# Side-chain requirements of a minibinder against a probable prophage lysozyme

The target is a probable prophage lysozyme, and the binder is a 63-residue miniprotein.

Target sequence: MNTKIRYGLSAAVLALIGAGASAPQILDQFLDEKEGNHTMAYRDGSGIWTICRGATVVDGKTVFPNMKLSKEKCDQVNAIERDKALAWVERNIKVPLTEPQKAGIASFCPYNIGPGKCFPSTFYKRLNAGDRKGACEAIRWWIKDGGRDCRIRSNNCYGQVIRRDQESALTCWGIEQ

Starting binder: RRLEDFLPPPTSDDPGLQEFIRSALREAERRGVTTKEELIEVFREEHKRLLGSDEFSARMYVR

Predicted starting complex, target first:
């Protein structure tokens, strides 16, 4: 029972890090845990038809009801979106990063909150100025959904608090605290 | 009607984000902007000018 601790990474993510896995491998595992990965179209929380790891367009076509893709096709779709997020990190982060750190940043900034909110964020400014600990702290401030504070259990978004802790842990992986 | 009423609910209290939003709103008020479409363009222009990026989505800032 967890009532008072910061959230750490899953056993699966920790095993990948320990095995020296690449950023794409770590990020795939993490996003599968946070986003799911579905071969049958489903409606997301906003009612939008979605497939694989959150795609709403596949090969230029909007996802439709009862759309079904092979696992192999979803892997291809997911790899495109994963690689776009990692490419953003490569273009925009000016400090050296390890593979876990690339995965954490890619998940938080371009993939989840979006580039448009990442660029003005305190996270982005601190990270590129070399303040890694301050950047990782700033990730954990991003805990609102629809204006609602996700730390409040009745707002039904506590998973965002968990996700931010985990993205912070990846982004500062291996850094002395 | 206030320009702030066009904004989506906040996603964070991050000071950098909030300062950017405040800056864009000040510029919109300075220009006398009154429509959603005008506000979108102010946010896009300020994002490029202050942050150096074309990676902008109006939906992130204006609803």

The site centres on two stretches of the target, I113 to F123 and W141 to G147, each part helix and part loop, with the helical residues W88, R91 and N92 alongside. All structures and changes in binding described here are computed, and none has been checked by experiment. Each design is made from, and compared with, the best one so far, called the parent. Mutations always refer to the binder.

## P15M

P15, at the start of the binder's first helix, rests against target W141. Binding after P15M is predicted to be greatly reduced. The variant cannot be placed on the target with confidence, so its contacts are unknown. Proline may both fit the indole ring and fix the backbone where loop turns into helix.

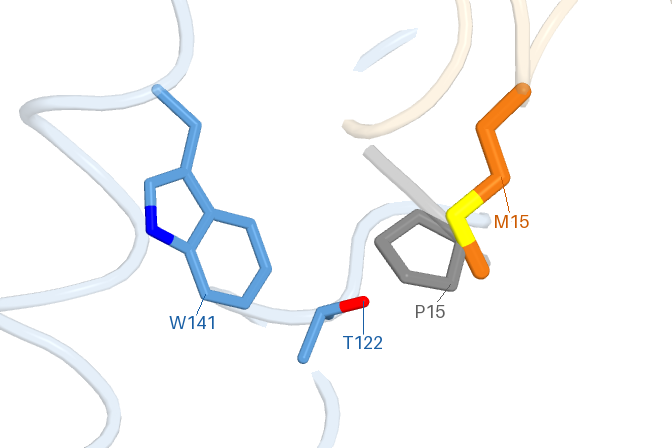
P15M laid onto the parent's pose, with the old side chain in gray, the new one in orange, and target T122 and W141 in blue. Dashes in these pictures mark polar contacts in a single prediction; some don't hold up in repeat predictions, and the text doesn't count them.

## M60E

M60, in the binder's C-terminal loop, lies against target G114, G116 and K117. The binder with M60E is expected to bind more avidly than the parent. Glutamate gives up G114 but hydrogen-bonds to the G116 backbone and makes a backbone hydrogen bond with K117, which binder Y61 now also touches. These polar links probably secure the tail better than methionine's packing does. M60E is carried forward.

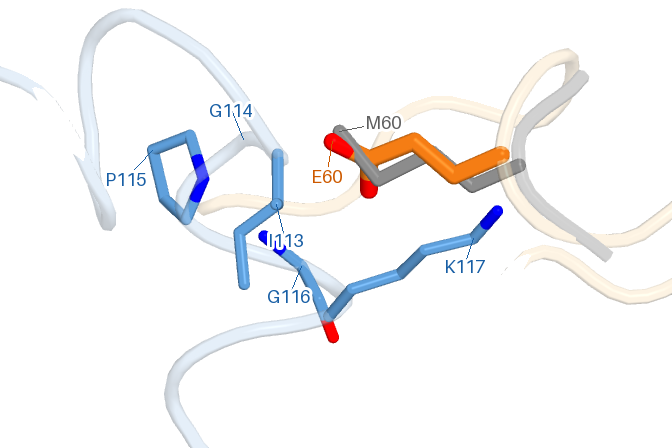
M60E beside target residues I113 to K117.

## D13S

Binder D13, a loop residue, forms a salt bridge with target K144. D13S is expected to weaken binding severely. Serine only grazes target W141, the pose shifts, and binder residues 10 to 12 lose contacts with target G147, K144 and W141. The charge pair seems to hold this whole loop in register.

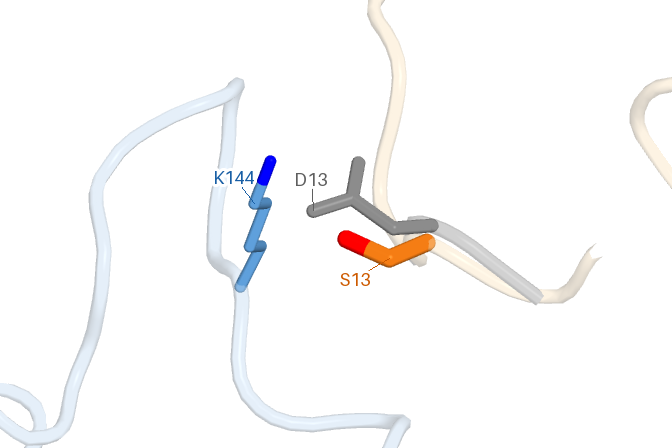
D13S with target K144.

## P9E

Earlier in the same loop, P9 sits against target G146. For the P9E variant, we would expect binding on par with the parent's. Glutamate still meets G146, although binder P10 no longer packs against target G147. The contact apparently does not require a proline ring, and the parent is retained.

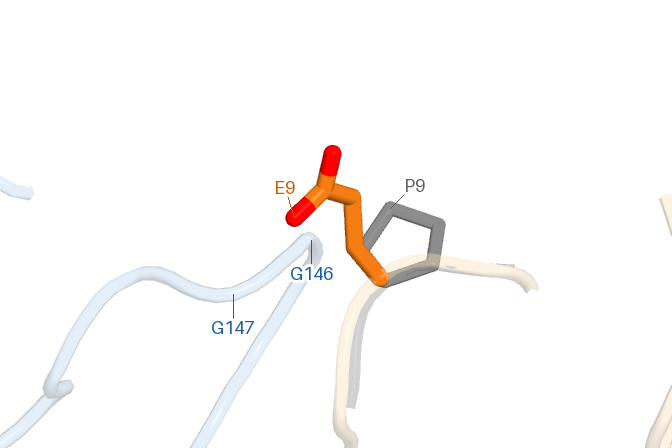
P9E with target G146 and G147.

## P10A+L51F

P10 touches target G147 and shares a backbone hydrogen bond with it, while L51, in the second helix, contacts target F119 and P120. With P10A+L51F installed, the design is predicted to be a superior binder. A10 keeps the hydrogen bond and F51 keeps both partners, though binder E55 leaves F119. An aromatic ring may cover this hydrophobic patch better, but neither mutation is tested alone. Both pass into the new parent.

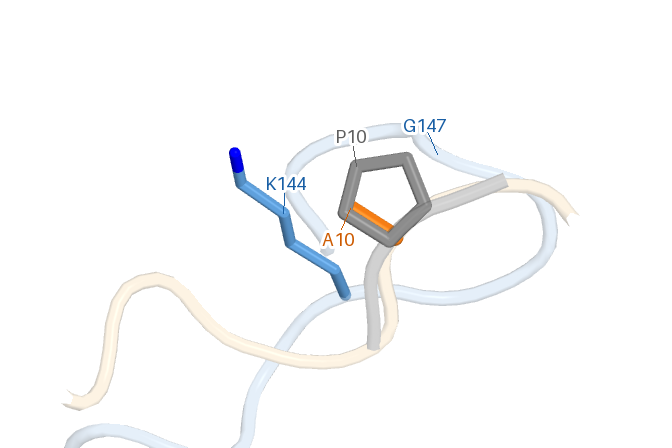
P10A with target K144 and G147.

## T11I

T11, in the binder's N-terminal loop, hydrogen-bonds to target K117 and pairs backbone to backbone with K144. As modelled, T11I keeps affinity about where it was. Isoleucine preserves the backbone pairing and packs against K117 and W142, while binder E60 trades other contacts for a salt bridge with K117. Gains and losses plausibly cancel, and threonine stays.

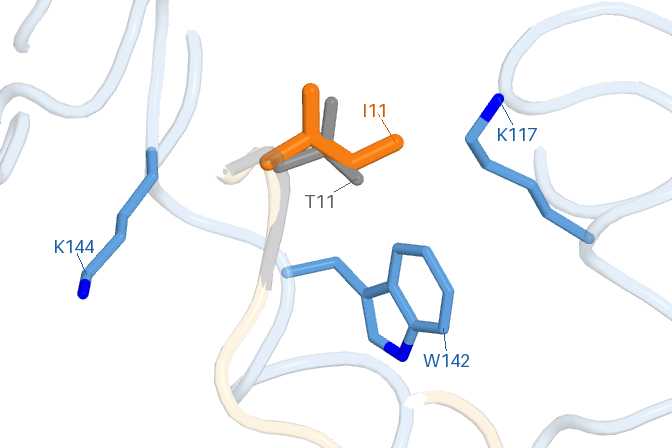
T11I with target K117, W142 and K144.

## F20M

F20 projects from the first helix onto target P120. Predicted binding after F20M is reduced. Methionine still reaches P120, but despite some new contacts in the binder's tail, two hydrogen bonds disappear: binder D14 to target W142, and binder G16 to target T122. The rigid ring may brace the helix so that these can form.

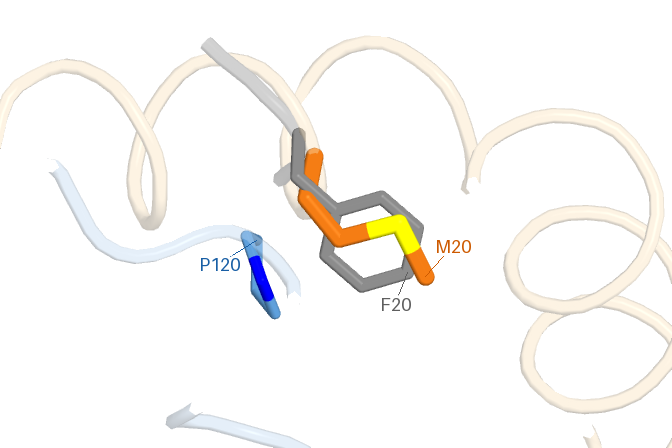
F20M with target P120.

## T11E+E60D

Both T11 and E60 hydrogen-bond with target K117, and they also bond to the backbones of K144 and G116, respectively. The binder with T11E+E60D is expected to bind about as avidly as the parent. E11 gains a salt bridge with K117 and touches W142, whereas the shorter D60 keeps only its packing against K117. The bond from binder A10 to target G147 also goes. The new charge pair may offset these losses, and neither mutation is kept.

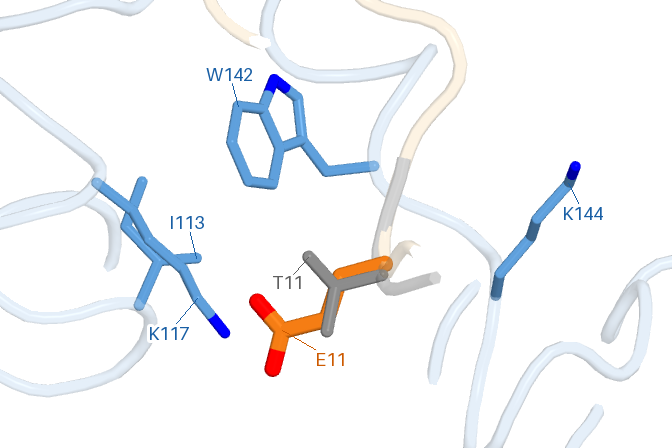
T11E with target I113, K117, W142 and K144.

## L17I

L17, in the first helix, leans on target W142. L17I is expected to leave binding essentially as it is. Isoleucine additionally touches target K117, P120 and S121, but binder S12 loses its hydrogen bond to the W141 backbone. Wider contact evidently need not mean a better fit, and leucine remains.

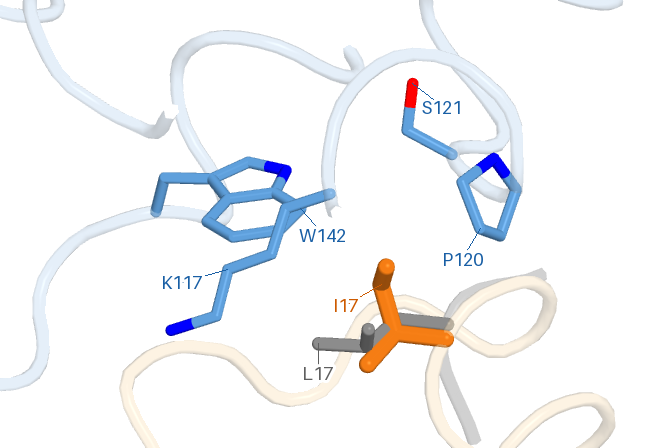
L17I among target K117, P120, S121 and W142.

## F20I

F20I replaces the ring that covers target P120 with a branched aliphatic side chain. For this variant, we would expect weaker binding than the parent's. Isoleucine maintains contact with P120, yet the same hydrogen bonds from binder D14 and G16 are lost as with methionine. This suggests that hydrophobicity alone is insufficient here.

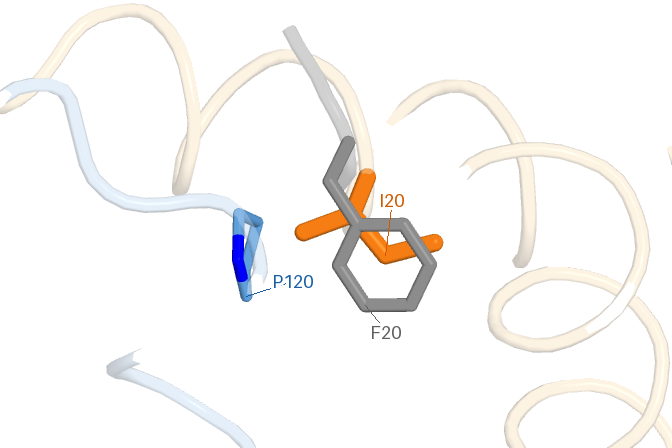
F20I with target P120.

## D14A+F56A

D14, just before the first helix, nestles among target S121, T122, W141 and W142, hydrogen-bonding to W142 and to both the side chain and backbone of T122. Binder F56 merely brushes target G116. With D14A+F56A installed, the design is predicted to be a far inferior binder, and no reliable bound arrangement emerges. Loss of the aspartate's network is the likelier cause, although F56 could matter to the binder's own fold.

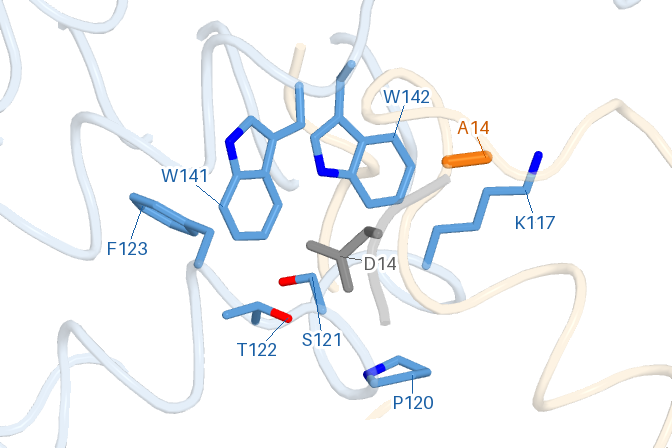
D14A laid onto the parent's pose, with target residues including S121, T122, W141 and W142.

## F51I

F51 lies across target F119 and P120. In the calculation, F51I lowers affinity. Isoleucine touches the same pair, but binder E55 parts from target P115, and E60 from K117. A broad ring probably seats the second helix and the following loop better, which supports a role for L51F in the earlier gain.

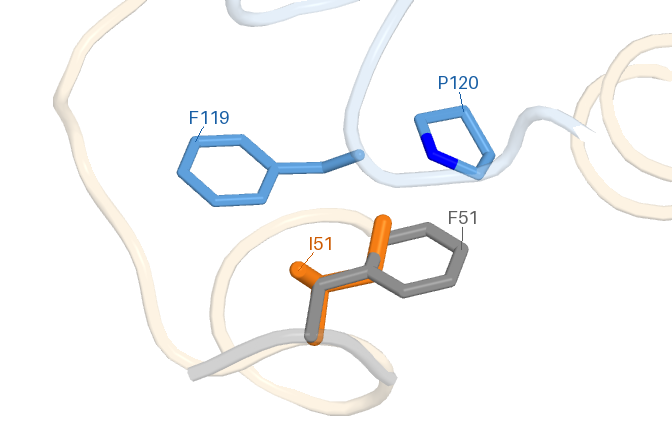
F51I with target F119 and P120.

## D14L+Y61W

D14 bonds to target T122 and W142, while Y61, in the tail, hydrogen-bonds to the target's G116 backbone and contacts K117. Computed binding after D14L+Y61W is sharply reduced. The binder adopts a different pose, with L14 against target G174 and W61 against target Y7 and G8. Altering two polar attachments at once may make the original site untenable, but their shares cannot be separated.

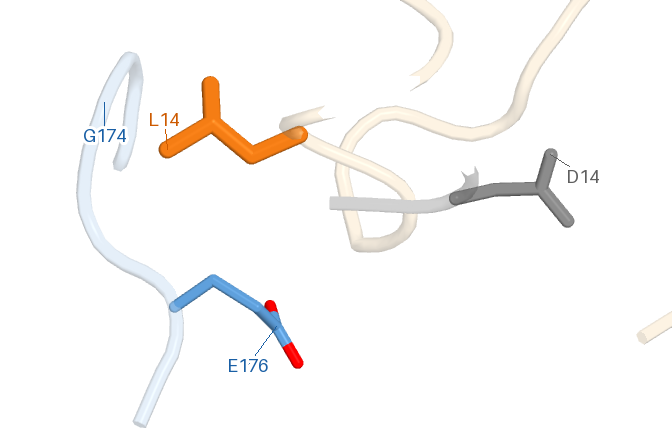
D14L near target G174 and E176, with the parent laid onto the new pose.

## H47F

H47, in the second helix, hydrogen-bonds to the backbone of target G116 and contacts G116 and F119. The binder with H47F is predicted to bind more avidly than the parent. Phenylalanine forfeits that bond, and binder E60 loses its own to G116, but the ring extends to target P120. Binder L17 also gains a backbone hydrogen bond with P120, and E55 returns to F119. Fuller nonpolar coverage appears to outweigh the lost bonds. This design becomes the parent.

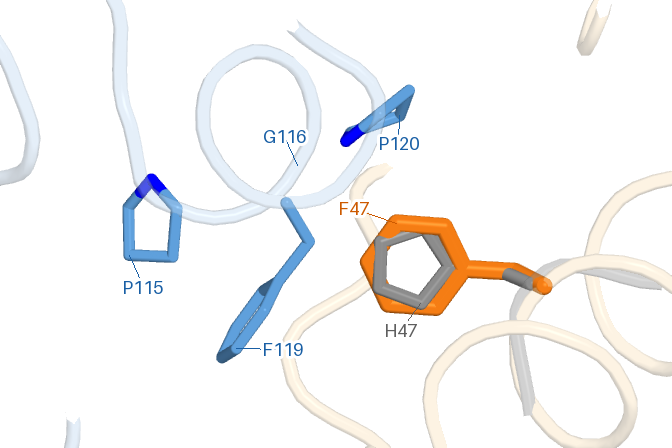
H47F with target P115, G116, F119 and P120.

## D14Q+F47I

D14 ties the binder to target T122 and W142, and F47 spans target G116, F119 and P120. D14Q+F47I is expected to weaken binding greatly. Glutamine retains the hydrogen bonds to T122 but not the one to W142, and isoleucine falls short of P120. Binder S12 also loses its bond to target W141. Either mutation, or both, could be responsible.

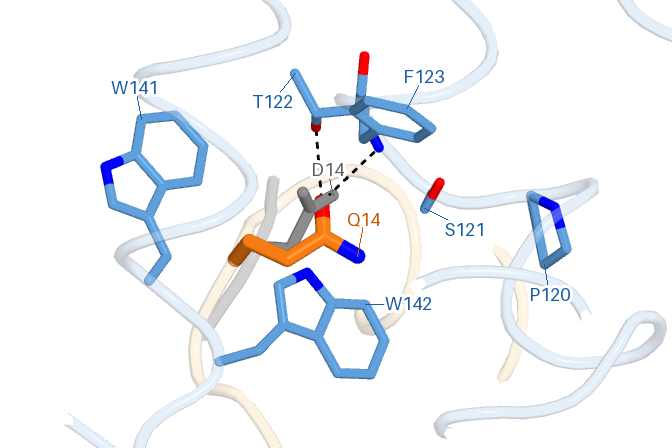
D14Q with target P120 to F123, W141 and W142.

## A10N

A10 meets the target through a backbone hydrogen bond with G147. For the A10N variant, we would expect binding comparable to the parent's. Asparagine makes the same bond and adds no contact, consistent with a position that works through its main chain. Alanine is retained.

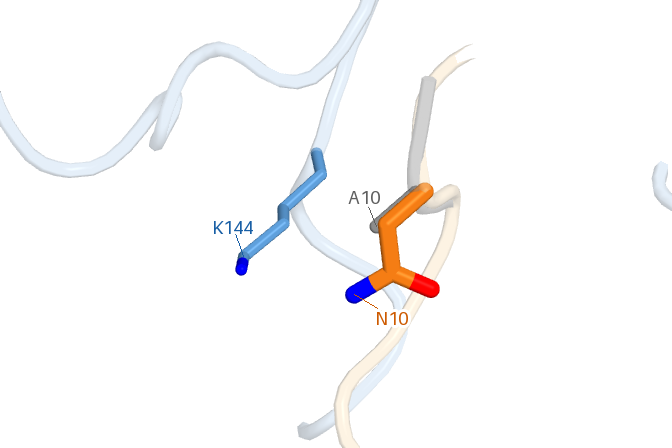
A10N with target K144.

## F20V

F20V puts a small branched residue where the phenyl ring meets target P120. With it installed, the design is predicted to be a much poorer binder. Valine still touches P120, but binder G16 again loses its bond to target T122, T11 loses its bond to K117, and D14 draws away from W141. As the smallest replacement tried here, valine presumably supports the helix least.

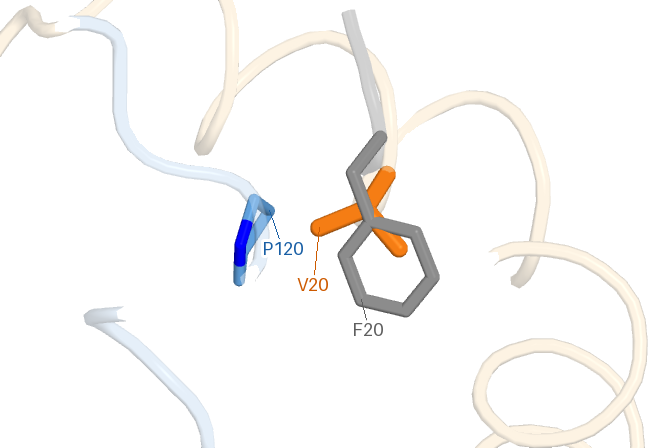
F20V with target P120.

## L17Y

In the current parent, L17 contacts target K117 and W142 and shares a backbone hydrogen bond with P120. As modelled, L17Y leaves affinity roughly unchanged. Tyrosine preserves all these interactions, although binder A10, E55 and E60 shed some of theirs. The position seems to have room for a larger residue without benefiting from it, and the parent stands.

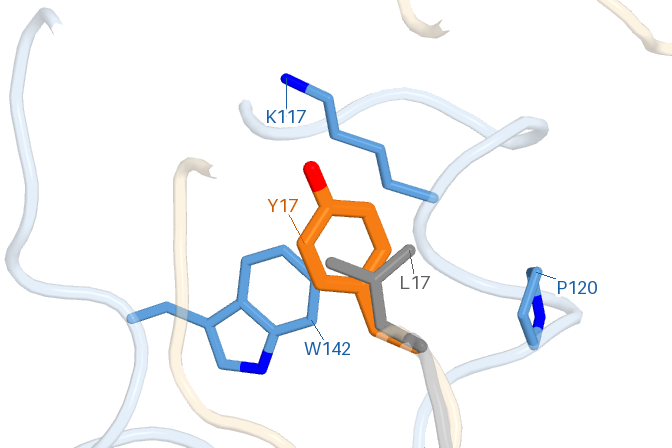
L17Y with target K117, P120 and W142.

## The resulting design and the target's preferences

The best design overall carries P10A+H47F+L51F+M60E. It is predicted to bind far better than the starting binder, and its interface is modelled with confidence.

Final binder: RRLEDFLPPATSDDPGLQEFIRSALREAERRGVTTKEELIEVFREEFKRLFGSDEFSAREYVR

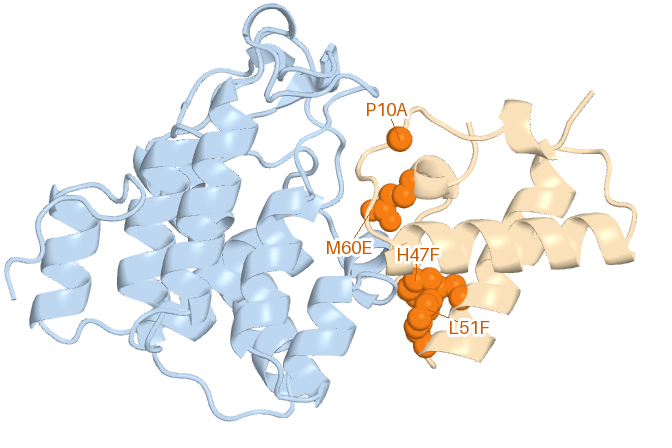
The final complex, with the target in pale blue, the binder in pale orange, and side chains that differ from the start as orange spheres.

The predictions favor a binder that joins a precise polar anchor to an aromatic surface. The anchor comprises D13, paired with target K144; D14, hydrogen-bonded to target T122 and W142; and P15, set against target W141. Every design that alters this segment fares much worse, although D14 is only ever changed alongside another residue.

Over the target's F119 and P120 patch, the predictions favor phenylalanine at binder positions 20, 47 and 51, even at the cost of a hydrogen bond at 47. Near target G116 and K117, they prefer glutamate to methionine at position 60. Positions 9, 10, 11 and 17 tolerate the replacements tried, without gain. The changes to avoid are those that disturb D13 to P15 or exchange these phenylalanines for aliphatic residues, which can still touch the patch yet give weaker predicted binding.